# Nanobody edits against a YdhG-like protein

The target was a YdhG-like domain-containing protein from Microbacteriaceae.

Target sequence: MTEIDDYIAAAPEATRERLTAVREVLLRCIPNGTEAFRYGMPAVMIDARHGLHYAHWKQHLALYPIYRGDETFEATVGPFRAKTDSVHFSHAQPLPLDVIELIATALAVRD

Starting nanobody, numbered sequentially: QVQLQESGGGLVQAGGSLRLSCAASGRTSSAIGYGWYRQAPGKEREFVATIIEGGFTDYADSVKGRFTISRDNAKNTVYLQMNSLKPEDTAVYYCAASVRYSGVFTDSAKGWSYWGQGTQVTVSS

A model of the two together, with the target as the first chain:
């Protein structure tokens, strides 16, 4: 299959479900997006240079990059911001699909 | 702040090889990725290669299979090994560093915070 399928299959069992949920939200919210495998992680690209990458790590899932949004966007996304232009979603908490949807939708209208 | 100094450029015949070096100094722990860009006369800087934390890399299609980016953490140095060089590779090559994922992951020169002075590579036919 694809490098993305292999990436998800190689993750810990509980994490596979979370990765699949992220993948599905991104594809739904970025309907003209193209899946890619870049920098060792899956991504949904809106053009040659812009997209949203997602990855699993020991303690969290991360999305990259998260561009600066308006005040409403930052109020919702800000609690999850970790390093410059990334967000982290702890494995210890339910995956906030509504926040992920907001991030993906914001990227989709940016183009 | 990250300071970058390229070296290793020069004149080489087509088909030849060259290795560029980029010495990084300053707050290098803040950098999440390093890249090589190049600029030919009258053109905009174009992406060549990226290496990020964890050793993951990406390349422009025009250089895939010919160029290899690598990093020596002990020396704080990033390399670009360029093989099978073509006249079209002639350019000033710039090393860049970014502290932001939006710079590194977009492959856009505008997203990179720190730049070296550049080193000239000239490939003669």
């Amino acid at each position: 299959m694809t490098e993305i399928d292999d990436y998800i299959a190689a993750a810990p069992e509980a994490t596979r479900e979370r990765l699949t949920a992220v993948r599905e939200v991104l594809l739904r919210c970025i309907p003209n997006g193209t899946e890619a495998f870049r920098y060792g992680m899956p991504a949904v690209m809106i053009d040659a240079r812009h997209g949203l990458h997602y990855a699993h790590w020991k303690q969290h899932l991360a999305l990259y990059p998260i561009y600066r949004g308006d005040e409403t966007f930052e109020a919702t996304v800000g609690p999850f911001r970790a390093k410059t232009d990334s967000v982290h979603f702890s494995h210890a908490q339910p995956l906030p699909l509504d926040v992920i949807e907001l991030i993906a939708t914001a990227l989709a209208v940016r183009d | 702040q990250v300071q970058l100094q390229e070296s290793g450029g020069g004149l080489v015949q087509a088909g030849g090889s060259l290795r560029l070096s980029c010495a990084a100094s300053g707050r290098t722990s803040s950098a999440i990725g390093y890249g090589w860009y190049r600029q030919a006369p009258g053109k905009e800087r174009e992406f060549v290669a990226t290496i990020i934390e964890g050793g993951f890399t990406d390349y422009a299609d025009s250089v895939k299979g010919r160029f290899t980016i690598s990093r020596d953490n002990a020396k704080n140095t990033v390399y670009l090994q360029m093989n099978s060089l073509k006249p079209e590779d002639t350019a000033v090559y710039y090393c860049a560093a970014s502290v932001r994922y939006s710079g590194v992951f977009t492959d856009s020169a505008k997203g990179w915070s720190y730049w070296g002075q550049g080193t000239q590579v000239t490939v003669s036919s």

All structures and outcomes here were predicted by a structural model and, though plausible, were not verified by measurement.

## CDR2 and the target's Y39 loop

The first round made F56→N, and the predicted effect was strongly positive. In the binder's CDR2, phenylalanine had rested against target Y39 and G40. Asparagine still touched Y39 and added hydrogen bonds to the backbone of both, suggesting that a small amide suited this loop better than a ring. Although binder I52 lost contact with target Y39, the variant became the incumbent.

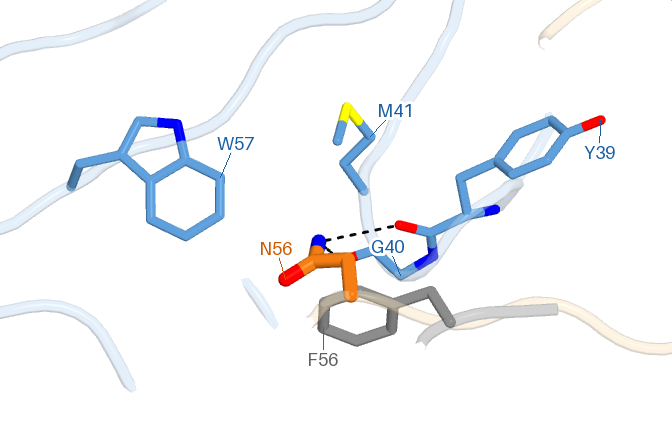
F56→N, with the old side chain gray, the new one orange, and target Y39, G40, M41 and W57 blue. Here and below, any dashes link polar atoms that lie close in one sampled model; only those that persist from model to model count as bonds in the text.

## CDR3 and the surface around target Y64

With F105→H + T106→S, predicted binding was much weaker. Binder F105 had packed against target Y39, H53 and Y64, while the backbone of T106 bonded to target R49. The variant could not be placed reliably. A more polar ring may have suited this aromatic patch poorly, but neither edit was tested alone.

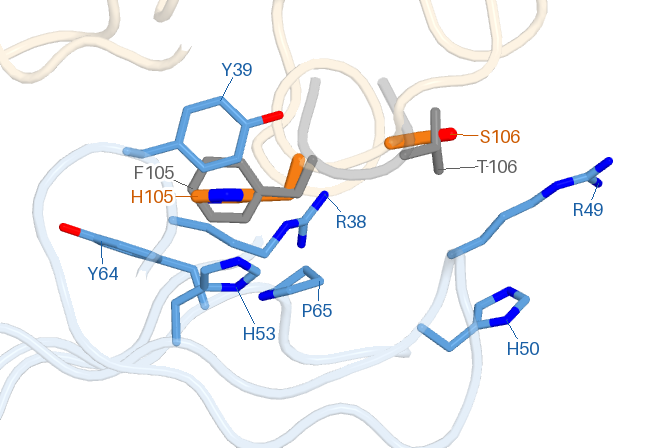
F105→H + T106→S near target Y39, R49, H53 and Y64.

S102→G left predicted binding about the same, so the incumbent stayed. Glycine kept a backbone hydrogen bond to target D85 but gave up serine's side-chain bond to it and the packing against target P65 and Y67. Those contacts apparently added little overall.

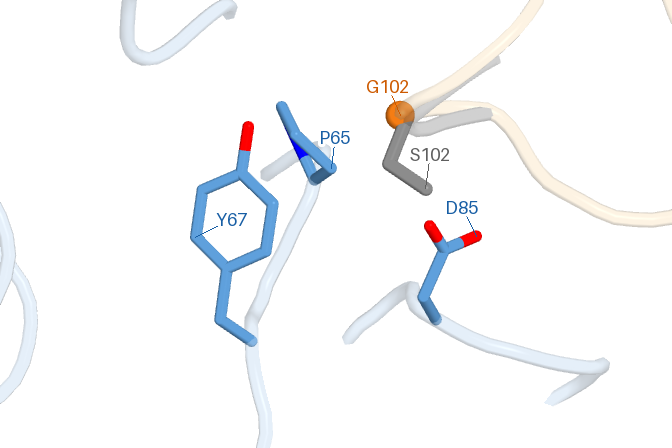
S102→G beside target P65, Y67 and D85.

R100→S + Y101→T underperformed badly in silico. Binder R100 had only grazed target T84 and D85, whereas Y101 had lain against target Y64, D85 and S86. Losing the ring seemed the likelier cause, though the variant had no dependable pose to inspect.

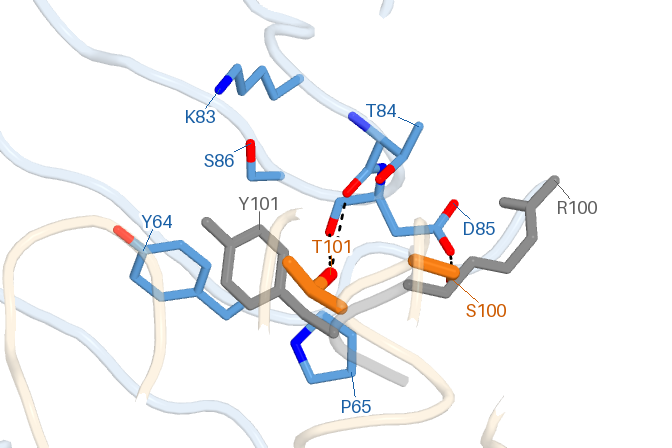
R100→S + Y101→T with target Y64, T84, D85 and S86.

The D107→G + S108→L variant was predicted to bind more tightly and became the incumbent. Glycine surrendered a salt bridge to target R38 and a hydrogen bond to target Y39, while leucine packed against target R49, which serine had scarcely reached. Covering the arginine's aliphatic stem may have helped, as may glycine's backbone freedom.

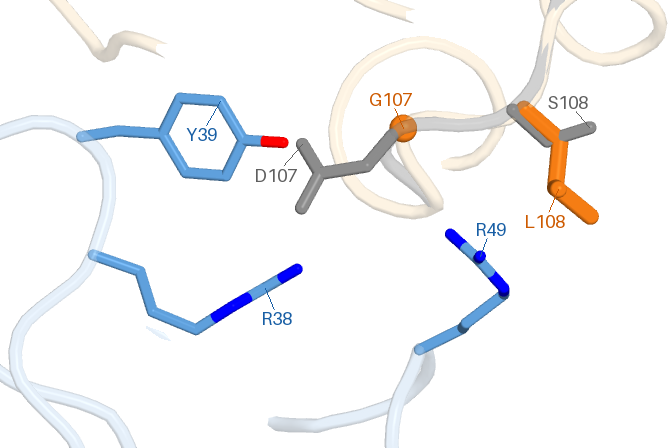
D107→G + S108→L beside target R38, Y39 and R49.

For G54→K + Y101→F, the predicted effect was strongly negative. Binder K54 and N56 gained packing against target W57. Phenylalanine kept tyrosine's packing partners but lost the backbone hydrogen bond to target D85. Removing the hydroxyl may have shifted CDR3, or replacing glycine may have strained CDR2.

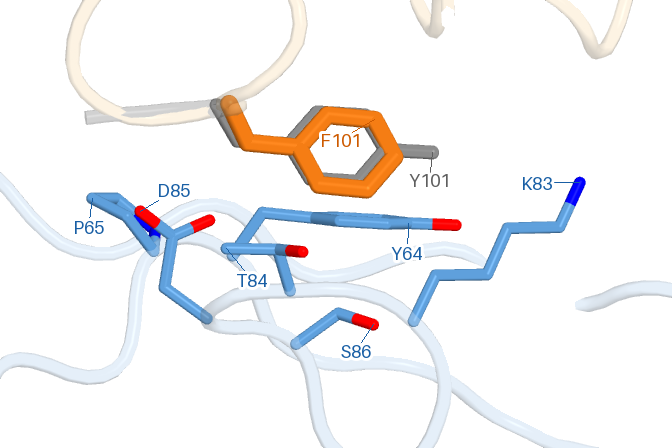
Y101→F among target Y64, D85 and S86.

V99→K + Y101→M made predicted binding far weaker. The backbones of binder V99 and Y101 had bonded to target T84 and D85, respectively, and the variant found no convincing placement. A flexible methionine perhaps could not brace this stretch as a ring did, although the lysine could also have been responsible.

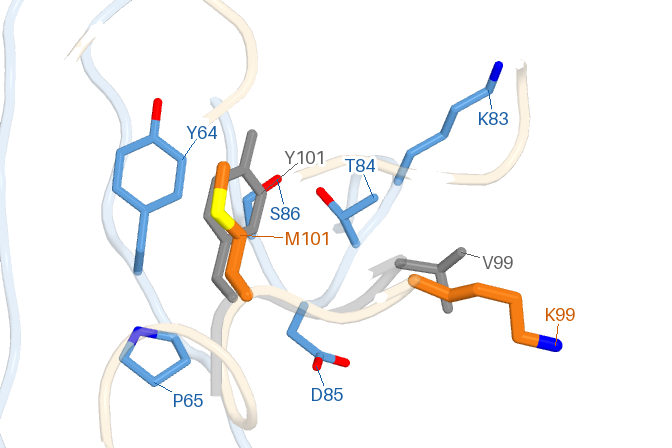
V99→K + Y101→M near target Y64, T84, D85 and S86.

F105→M + T106→D underperformed the incumbent in silico. Methionine kept the ring's partners and reached target M41, aspartate added a hydrogen bond to target Y67, and binder R100 formed a salt bridge with target D85. These gains did not explain the outcome: more contacts did not guarantee a better fit.

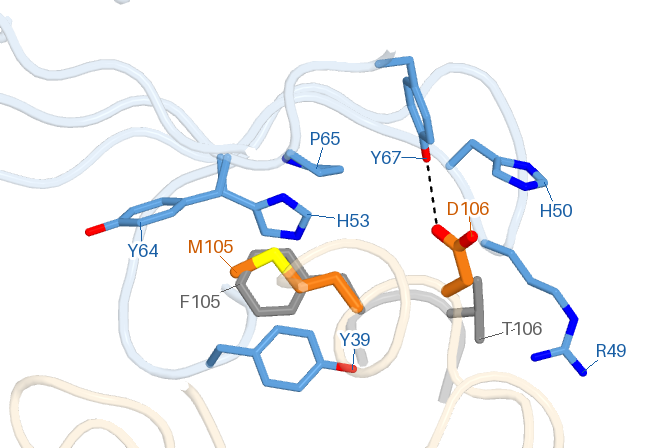
F105→M + T106→D with target Y39, R49, H53, Y64 and Y67.

The predicted effect of R100→N was neutral, and the incumbent was retained. Both side chains merely brushed target T84 and D85, although binder Y101 gained contact with T84. The positive charge appeared dispensable despite the nearby aspartate.

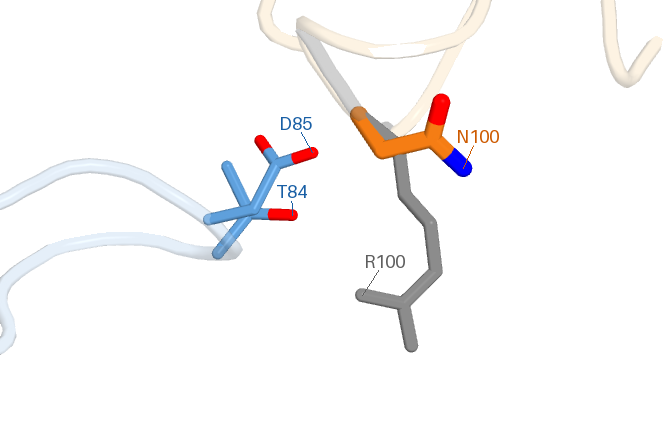
R100→N next to target T84 and D85.

With F105→V + G107→S, the nanobody was predicted to bind far more weakly. No trustworthy pose emerged. Short, branched valine probably could not span target Y39, H53 and Y64 as phenylalanine had. Binder G107 had made little contact, but serine could have restricted the loop.

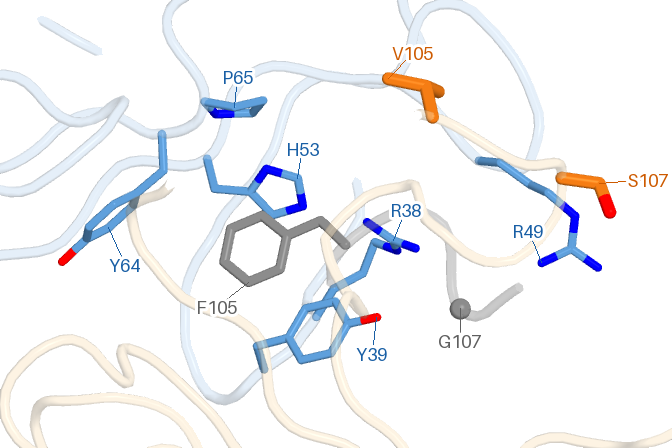
F105→V + G107→S, laid onto the earlier design's pose, near target Y39, R49, H53 and Y64.

R100→N + V104→L outperformed the incumbent in silico, and both edits were carried forward. Leucine kept valine's backbone hydrogen bond to target Y39 and added packing against that residue. Binder N56 and D58 also gained bonds to the backbone of target G40 and Y39, respectively. Because R100→N alone had been neutral, leucine's longer reach probably accounted for the gain.

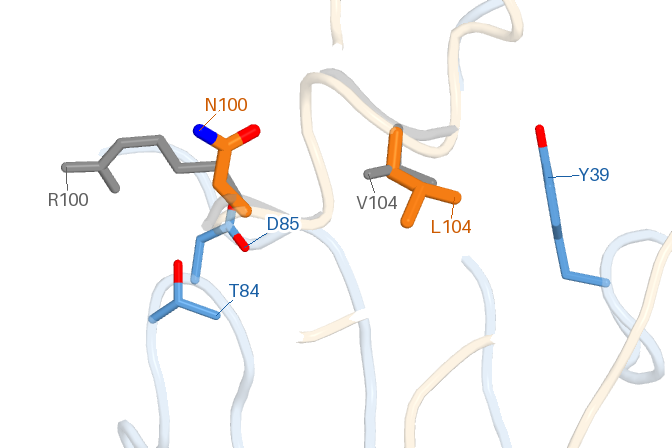
R100→N + V104→L with target Y39, T84 and D85.

N100→R + L108→D produced no clear change in predicted binding and was not kept. Binder position 100 remained peripheral, while aspartate preserved the packing against target R49 and added a salt bridge. The cost of stripping water from the charges may have offset their attraction.

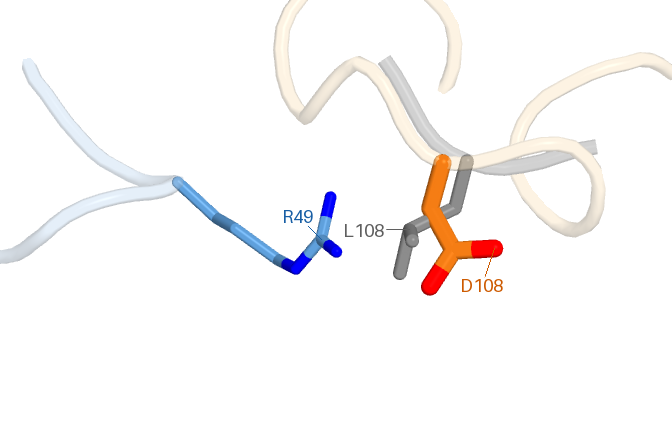
L108→D beside target R49.

## The three CDRs and the target's Y39 and K83 loops

Predicted binding was much weaker after N56→S + F105→V. The original residues had held the target's Y39 loop from both CDR2 and CDR3, and the variant's placement was uncertain. Both replacements may have been too short, though valine at binder position 105 was again not tested alone.

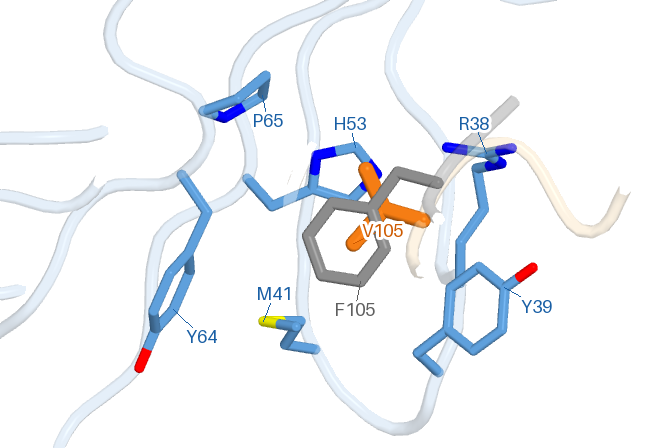
F105→V among target R38, Y39, H53 and Y64.

In CDR1, S30→W + I32→Q had a strongly negative predicted effect. Serine had skimmed target K83, and tryptophan found no stable partner. Glutamine kept isoleucine's contact with target T84 but not K83. Binder E53 also lost its salt bridge to K83, and binder N56 its bond to target Y39, suggesting that the disturbance spread into CDR2.

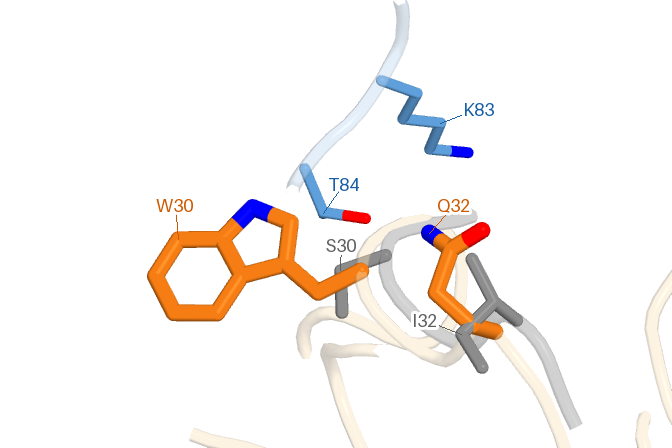
S30→W + I32→Q near target K83 and T84.

The S29→H + F105→W variant was predicted to bind more weakly. Histidine preserved the backbone bond to target K83. Tryptophan added packing against target M41 and P65, but binder positions 104 and 105 both lost their backbone bonds to target Y39. The larger ring may have pushed CDR3 out of register.

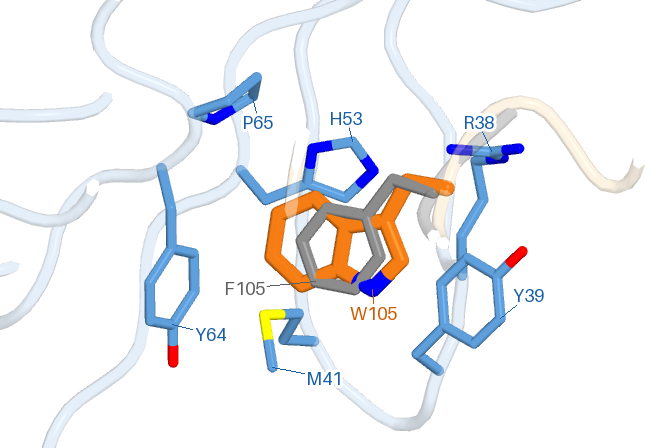
F105→W with target Y39, M41, H53, Y64 and P65.

Y101→N underperformed by a wide margin in silico. Asparagine bonded to the backbone of target T84, but lost tyrosine's packing against T84 and S86 and its backbone bond to D85. Binder S102 also lost its backbone bond to target D85 and contact with target P65. This single edit isolated position 101, where the tyrosine seemed to hold its neighbor in place too.

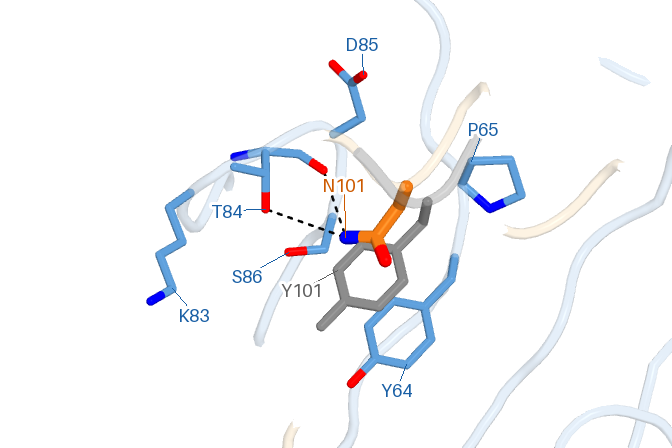
Y101→N among target Y64, P65, T84, D85 and S86.

The predicted effect of D58→M + L104→Y was negative. Both new side chains still packed against target Y39, but each position lost its hydrogen bond to that residue. Packing alone seemed insufficient, even with binder A31 newly bonded to target K83 and binder F105 touching target M41.

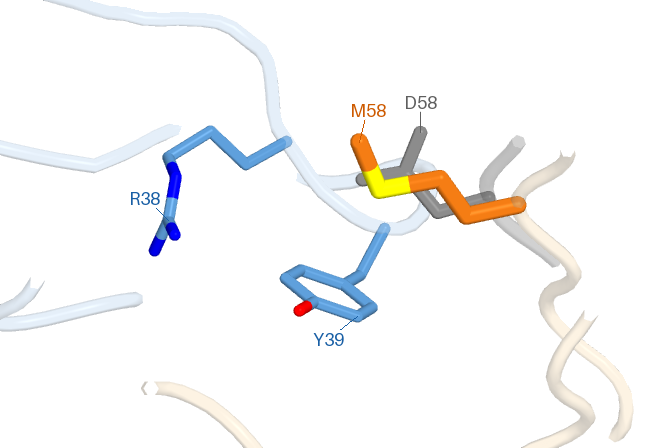
D58→M beside target R38 and Y39.

I32→M + Y101→D gave far weaker predicted binding. Isoleucine had leaned on target K83 and T84, and tyrosine on the adjoining surface around target D85. No reliable complex was modelled, so repulsion between the new aspartate and D85, on top of the missing ring, remained a conjecture.

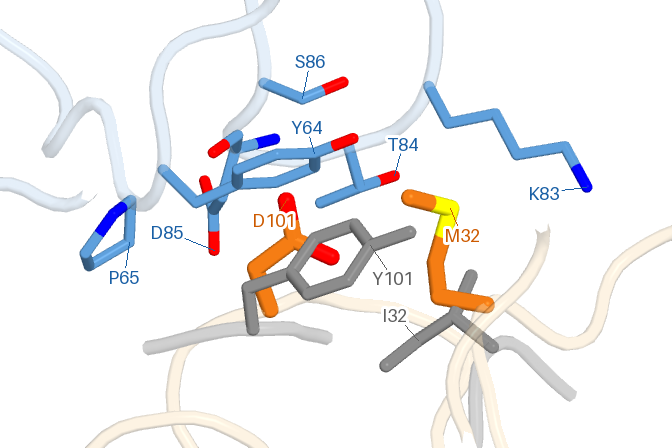
I32→M + Y101→D near target Y64, K83, T84 and D85.

With N56→L + F105→Y, predicted binding was weaker. Leucine still touched target W57 but could not make the amide's bonds to target Y39 and G40. Tyrosine kept phenylalanine's packing, yet the backbone bonds from binder 104 and 105 to target Y39 disappeared. Either edit could have loosened the hold on this loop.

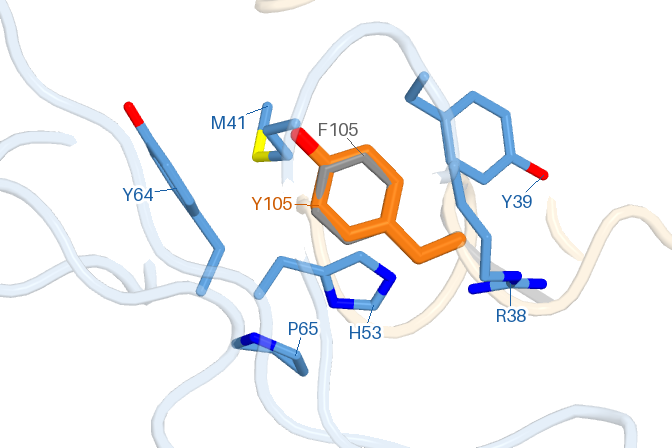
F105→Y with target R38, Y39, H53 and Y64.

## The whole interface

The best design came from round 11 and carried F56→N + R100→N + V104→L + D107→G + S108→L. It was predicted to bind much more tightly than the start, with a confidently modelled interface.

Final nanobody: QVQLQESGGGLVQAGGSLRLSCAASGRTSSAIGYGWYRQAPGKEREFVATIIEGGNTDYADSVKGRFTISRDNAKNTVYLQMNSLKPEDTAVYYCAASVNYSGLFTGLAKGWSYWGQGTQVTVSS

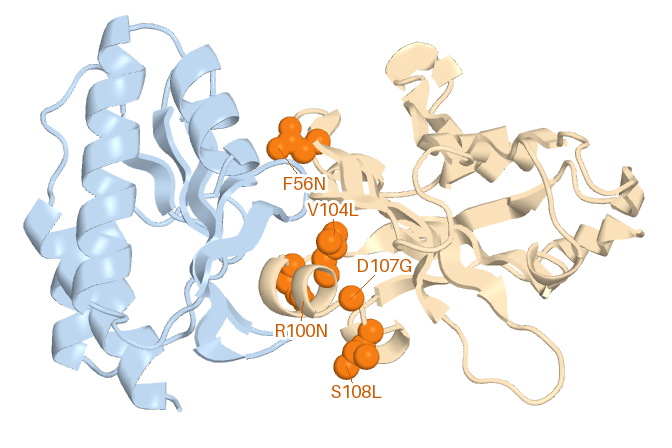
The final complex, with the target pale blue, the binder pale orange and side chains differing from the start as orange spheres.

The predictions favored two aromatic anchors in CDR3: tyrosine at 101, against target Y64, P65 and T84 to S86, and phenylalanine at 105, against target Y39, H53 and Y64. Every variant replacing either underperformed in silico, even with another aromatic, although only position 101 was edited alone.

Around target Y39 and G40, the predictions favored hydrogen bonds together with packing: asparagine at binder 56, aspartate at 58 and leucine at 104. Near target R49, they favored glycine at binder 107 paired with leucine at 108, where aspartate also appeared acceptable. Binder I32 and E53 supplied packing and a salt bridge at target K83. Binder position 100 accepted arginine or asparagine, and 102 serine or glycine.

The edits to avoid, by these predictions, were those that replaced an anchor, disturbed the contacts at target K83, or traded hydrogen bonds to the target's Y39 loop for added bulk.